# Editing a minibinder against a Devosia DUF4180 protein

Our target is a DUF4180 domain-containing protein from Devosia.

Target sequence: MCELPPEGGLLGGELTGPDLIGEAYDADPDIIVVPVIRLAPGFLDLGTRIAGEVFQKMEQYGRRLVIQGDIATEVAASKALHDFVYETNRRGHHLFVPDHAGLIARLG

Starting binder: SRRRLGISGLSVKAFLELVKNKRFRRRLKRRLPGFSEKEIRRYSFRVYDRFRPEDAEERPYSPREIDRLADELADEFAREIFRLIREELRQ

Folding the sequences together gives this model.
């Protein structure tokens, strides 16, 4: 597992899924944890398809993506996002977790 | 057209082993001396993602096989990295 720092390029903006995997590659992780501050504008807007493409690339490279942080406001504002987060977490391969305690609870 | 046992023939697992292989990294660094290890790795992923086949077969590769792939593919990766950088500079 590799937890990325809050500093750096934005996932779904200047960083693609393969770029993210290359950034984390020194640790050779099967799970990459990305804090929500590293998400590009529009990542959580499902109409942009940014999140879907990123998750698809992560699956193609055999990596699990965990988005860590508070997205309650965005989830409350979008039924599509709420349903996507719910289904993602129900499947349990890629994850949205609210904080580090939630990360440990889901992966522990 | 050239033979395509190259980059497009690599499975994802083989590529991931190749990109961390010391022999491969040394050959790329020699061909791309103006670039850092991190830059070379970033472009190696971009090149592979651009050319990977959808149906490459996964199988285990021994360290010796990965070394052979490094010898066979480093020049092609270097050429494709240069090509990609030139494309980005022309925008």

Every structure and binding effect we discuss is a model's prediction, not an experimental result.

## 1. R42H/Y48E

We begin on the binder's helix 3, where R42 grazes target L15 and D19, and Y48 rests against target Y61. R42H/Y48E is predicted to impair binding severely. No reliable complex emerges. Trading an aromatic ring for a charge beside Y61 may be costly, but we cannot separate the two edits.

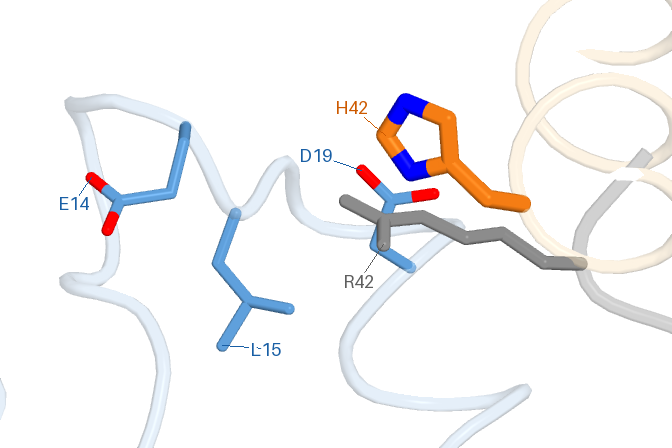
R42H near target E14, L15 and D19, with the old side chain gray, the new one orange and target residues blue. Throughout, dashed lines are the polar contacts of just the one model drawn; the text goes by what most predictions agree on, which may be fewer bonds.

## 2. D49A

On the same helix, D49A removes a carboxylate that lies against target P18, forms a salt bridge with K57 and hydrogen-bonds to Y61. This is a much poorer predicted binder, with no dependable placement. Alanine can make neither polar interaction, so these probably help anchor the helix.

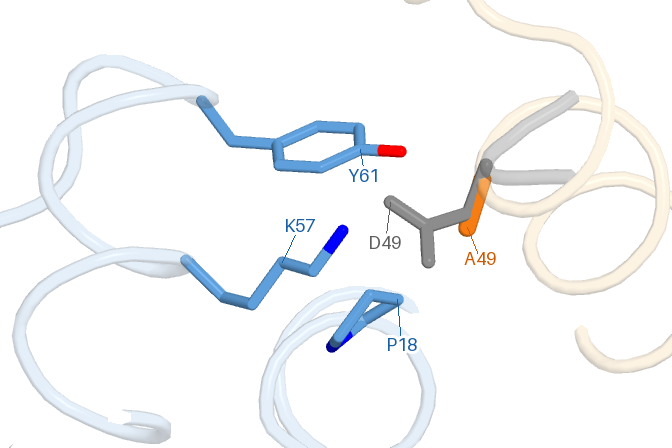
D49A laid onto the parent's pose, with target P18, K57 and Y61.

## 3. R41G/R52M

Now consider R41G/R52M. On helix 3, R41 hydrogen-bonds to the target's G22 backbone, touches Y25 and pairs with D26. The loop residue R52 hydrogen-bonds to target Q60.

The pair is predicted to improve binding, and this variant becomes the parent. G41 only skims the target, while M52 settles against target Y61. Binder R25 and E37 now reach target Y25 as K20 leaves it, and R42 forms a salt bridge with target E23. Removing a bulky arginine may let its neighbours fit better, though either edit could be responsible.

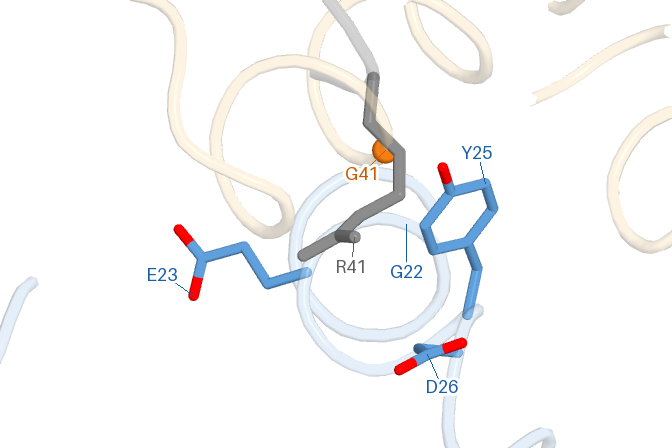
R41G beside target G22, E23, Y25 and D26.

## 4. F15V/K38H/D49S/M52L

Here F15, on helix 1, and M52 both lean on target Y61. On helix 3, K38 meets target E23 and D49 holds K57 and Y61. Changing all four gives a far poorer predicted binder.

The binder shifts, with H38 against target D26 and S49 bonded to target D19, while V15 and L52 make no lasting contact. The likely problem is a loosened hold around Y61.

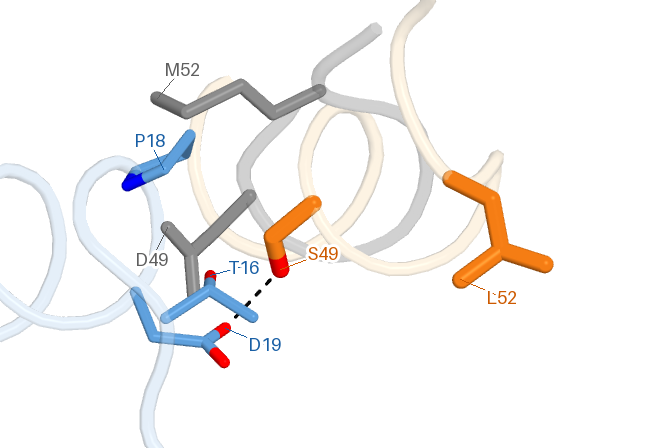
D49S/M52L with target T16, P18 and D19, the parent laid onto the new pose.

## 5. L16T/K20M/F45M/M52F

Binder L16 and M52 touch target Y61, and K20, on helix 1, pairs with target D28. From helix 3, F45 covers target P18, I21, G22 and Y61. These edits are predicted to impair binding greatly, leaving no convincing pose. Giving up both a central ring and a salt bridge plausibly contributes.

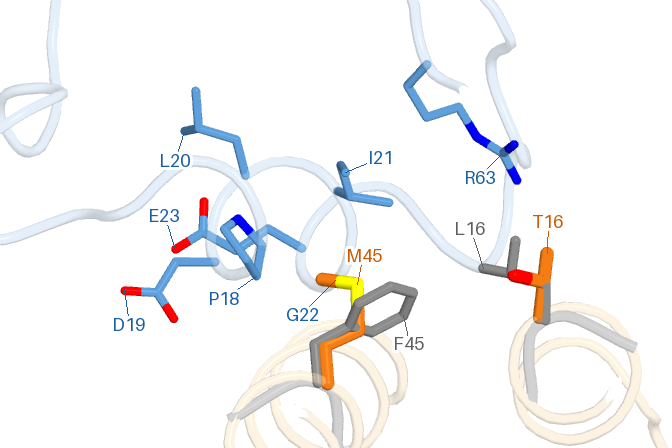
F45M/L16T laid onto the parent's pose, with target P18, D19, L20, I21, G22, E23 and R63.

## 6. I40L/R42L/Y48D/D49Q

All these edits sit on helix 3. I40 brushes target Y25, R42 pairs with target E23, Y48 meets target Y61, and D49 links target K57 and Y61. The variant is a poorer predicted binder.

L40 loses contact, but L42 makes a backbone hydrogen bond with target G22, D48 bonds to Y61, and Q49 bonds to target T16 and D19. These bonds may partly offset the lost salt bridges.

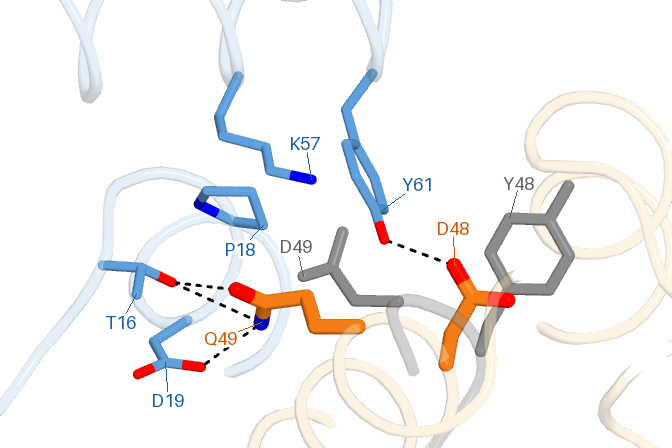
D49Q/Y48D among target T16, P18, D19, K57 and Y61.

## 7. V12I/R42E

On helix 1, V12 sits against target Y61, while binder R42 lies along target D19 and E23. With V12I/R42E we get a much poorer predicted binder, and its position is uncertain. A glutamate facing two acids suggests repulsion, although the larger isoleucine may also matter.

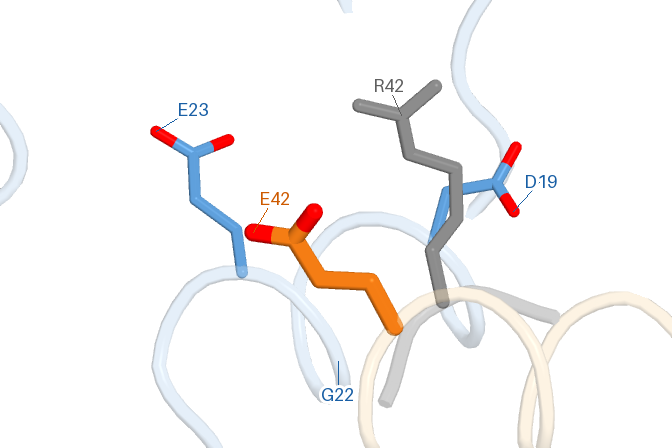
R42E with target D19, G22 and E23.

## 8. E37D/S44V/L84A/E87R

Of these residues, only E37 on helix 3 steadily touches the target, through a hydrogen bond to Y25. S44 is on the same helix, and L84 and E87 are on helix 4. Together the edits are predicted to improve binding, so we carry them all forward.

D37 now sits near the like-charged target D26, and binder F45 extends its reach to Y25. That extra packing may help, but the contacts single out no edit.

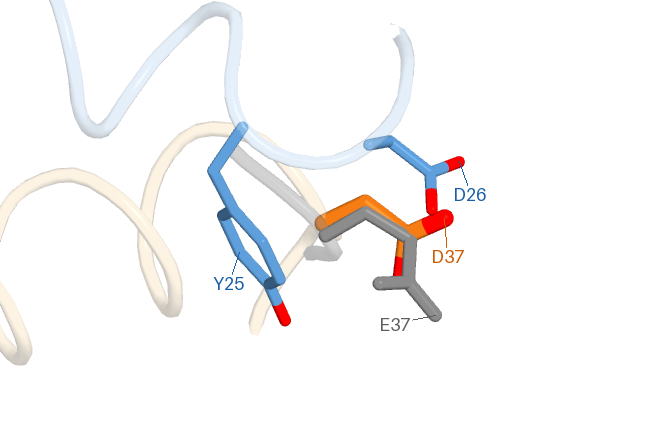
E37D near target Y25 and D26.

## 9. D37N/I40M/R42K/F45H

Along helix 3, D37 neighbours target D26, I40 grazes target Y25, R42 pairs with target E23, and F45 spans the target's hydrophobic patch. This combination is predicted to impair binding sharply.

N37 bonds to D26 and M40 meets Y25, but K42 lacks the salt bridge and H45 no longer reaches target Y25 or Y61. Gains at the edge apparently cannot repay losses at the centre.

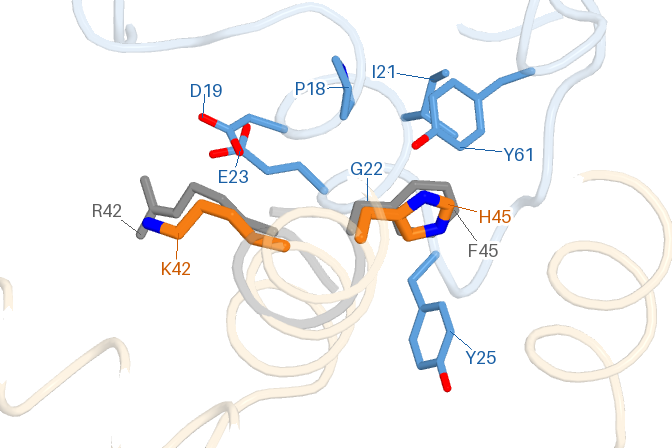
F45H/R42K with target P18, D19, I21, G22, E23, Y25 and Y61.

## 10. F15Y

What about a single hydroxyl? F15Y adds one to a helix 1 ring that touches target Y61. The result is a far poorer predicted binder. Y15 still touches Y61, so the contacts do not explain it. Perhaps the hydroxyl is awkward to bury.

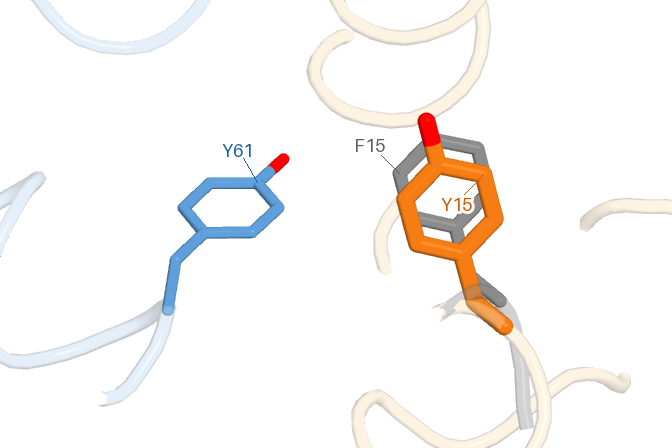
F15Y beside target Y61.

## 11. V12N

Nearby, V12N puts an amide in place of a valine that also rests on target Y61. This edit is predicted to impair binding heavily. N12 makes only glancing contact with target Q60 and Y61, and binder M52 comes off Y61. We can infer that this spot prefers a nonpolar side chain.

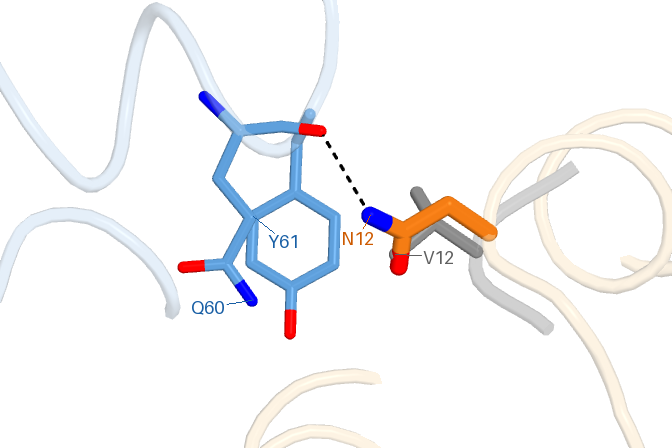
V12N with target Q60 and Y61.

## 12. V19P/D37R

V19, on helix 1, contacts target Y25, and binder D37 lies close to target D26. V19P/D37R makes a much poorer predicted binder, without a trustworthy pose. Arginine ought to suit an acidic neighbour, so suspicion falls on the helix-breaking proline, though it is not tested alone.

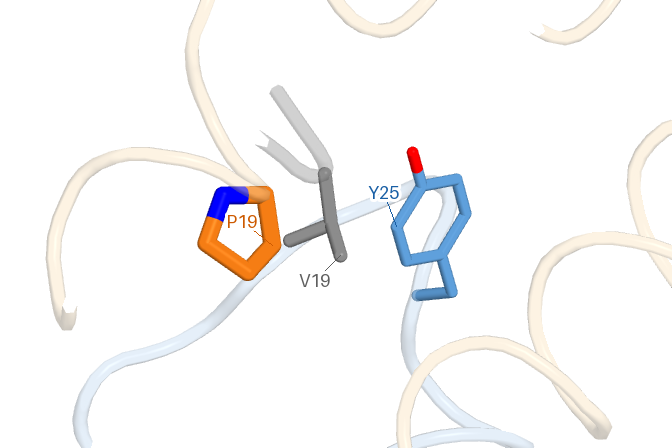
V19P beside target Y25.

## 13. V12R/D49P

Binder V12 and D49 both engage target Y61, and D49 also pairs with target K57. V12R/D49P is predicted to impair binding severely, and no clear docking results. Arginine brings charge to a nonpolar contact, while proline removes the carboxylate and probably distorts helix 3.

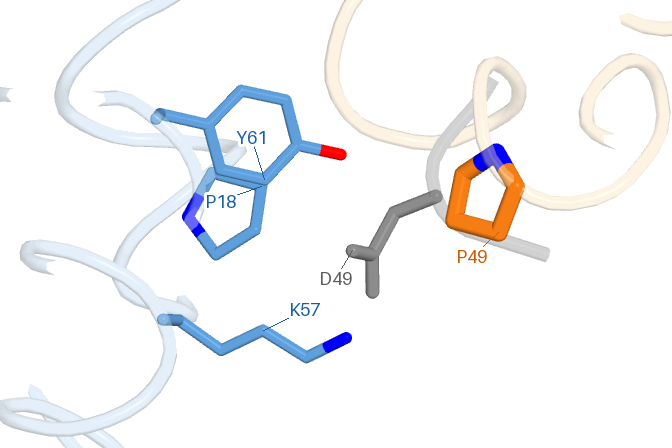
D49P laid onto the parent's pose, with target P18, K57 and Y61.

## 14. G41R/M52H/E57A/I81Y

In the parent, G41 skims target G22, E23 and Y25, and M52 lies on target Q60 and Y61. Loop residue E57 and helix 4's I81 have no stable target contact. This variant is a far poorer predicted binder.

R41 regains its bond to the G22 backbone, but binder R42 loses E23 and H52 disengages. That mirrors variant 3, hinting that arginine at 41 interferes with its neighbour's salt bridge.

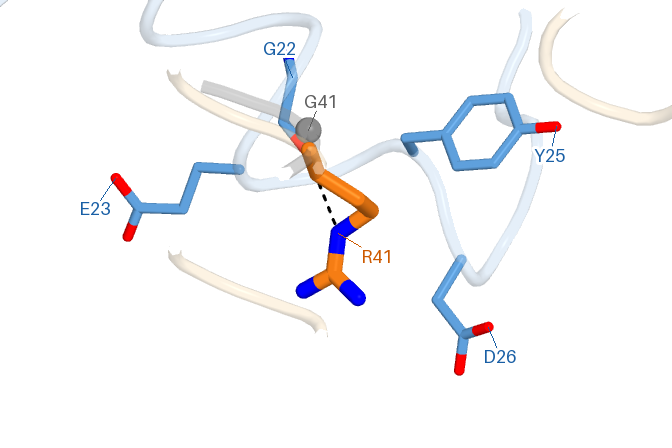
G41R with target G22, E23, Y25 and D26.

## 15. P53D

P53D changes a loop proline that has no lasting contact with the target. It is predicted to improve binding and gives us a new parent. D53 makes no steady contact either, but the adjacent binder E54 now hydrogen-bonds to target Q60. Releasing proline's backbone constraint may let the loop adjust.

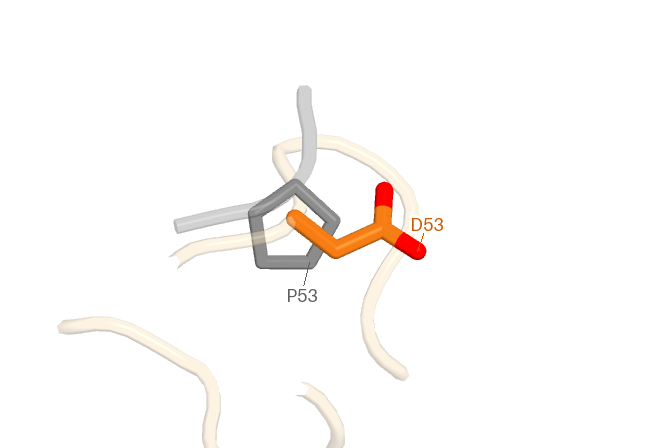
P53D, with no target residue close enough to draw.

## 16. K20R/R25H/K38R/F45Y

Binder K20 pairs with target D28, R25 on helix 2 rests on target Y25, K38 grazes target G22 and E23, and F45 covers the hydrophobic patch. Editing them yields a poorer predicted binder.

H25 bonds to Y25 and R38 gains a salt bridge with E23. However, Y45 loses Y25, and R20, while keeping D28, approaches the positive target R63. Either drawback might outweigh the gains.

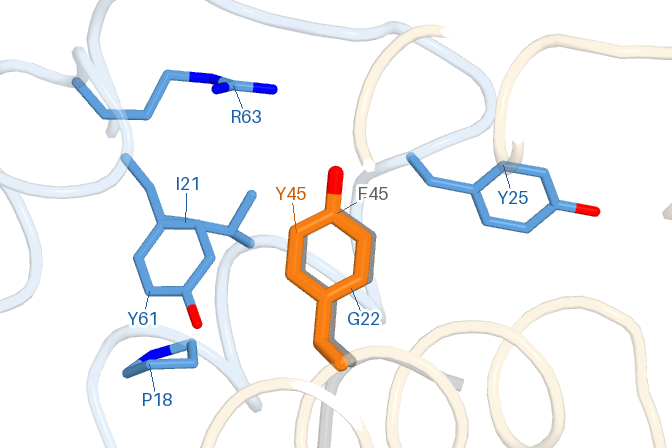
F45Y among target P18, I21, G22, Y25, Y61 and R63.

## 17. L16F/D37N/F45L/M52A

Here L16 lightly touches target Y61 and R63, D37 brushes target Y25, F45 reaches both those tyrosines, and M52 meets target Q60. The edits are predicted to impair binding greatly.

F16 packs against target I21, Y61 and R63, and N37 bonds to target D26. Yet L45 reaches neither tyrosine, A52 only grazes Y61, and binder F15 and E54 lose their contacts. Leucine may be too small for the patch, though the other edits could share the cost.

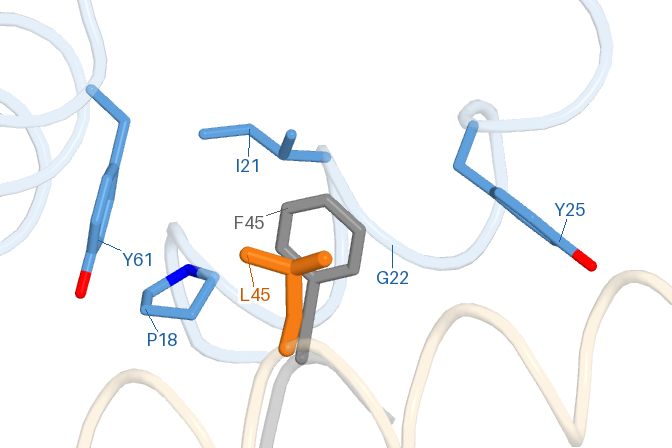
F45L with target P18, I21, G22, Y25 and Y61.

## 18. L16A/R42S

L16A/R42S shortens L16, at the fringe of target Y61 and R63, and R42, which lies across target L15, D19 and E23. We get a much poorer predicted binder. A16 loses contact, S42 offers only a backbone hydrogen bond to target G22, and binder K20 loses its salt bridge with target D28. Weaker charge pairing is a likely cause.

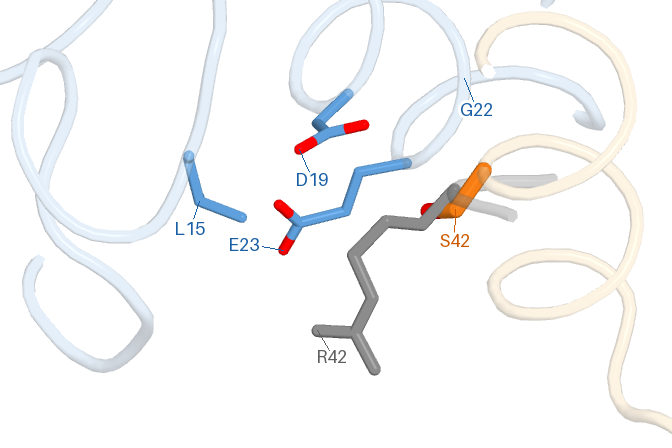
R42S near target L15, D19, G22 and E23.

## What this target wants

The best design is variant 15, a far better predicted binder than the start. It carries E37D/R41G/S44V/R52M/P53D/L84A/E87R.

Final binder: SRRRLGISGLSVKAFLELVKNKRFRRRLKRRLPGFSDKEIGRYVFRVYDRFMDEDAEERPYSPREIDRLADELADEFAREIFRAIRRELRQ

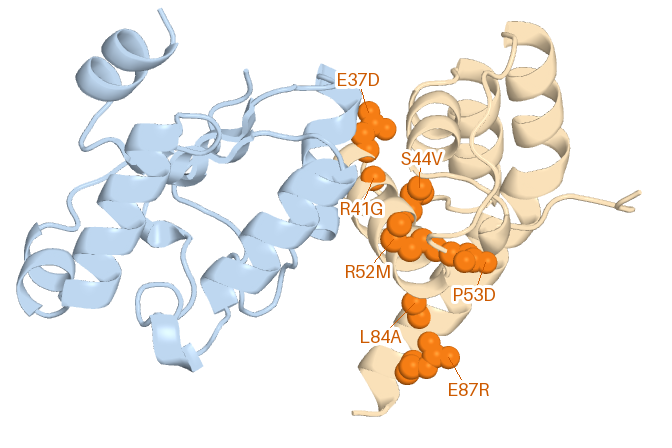
The final complex, with the target pale blue, the binder pale orange and side chains that differ from the start as orange spheres.

The predictions favor a hydrophobic centre. Binder F45 spans target P18, I21, G22, Y25 and Y61, and every variant replacing it fares worse, though always alongside other edits. Binder V12, F15 and Y48 gather around Y61, with single edits supporting nonpolar side chains at 12 and 15, while binder R25 covers Y25.

Around that centre, they favor complementary charges: an aspartate at binder 49 for target K57 and Y61, and the basic K20, R42 and R46 for target D28, E23 and D19, respectively. The preferred design also has glycine at 41 and a loop that brings M52 and E54 to target Q60.

So the predictions advise against polar groups at 12 and 15, an acid at 42, proline within the contact helices, and trading central packing or established salt bridges for extra hydrogen bonds at the edge.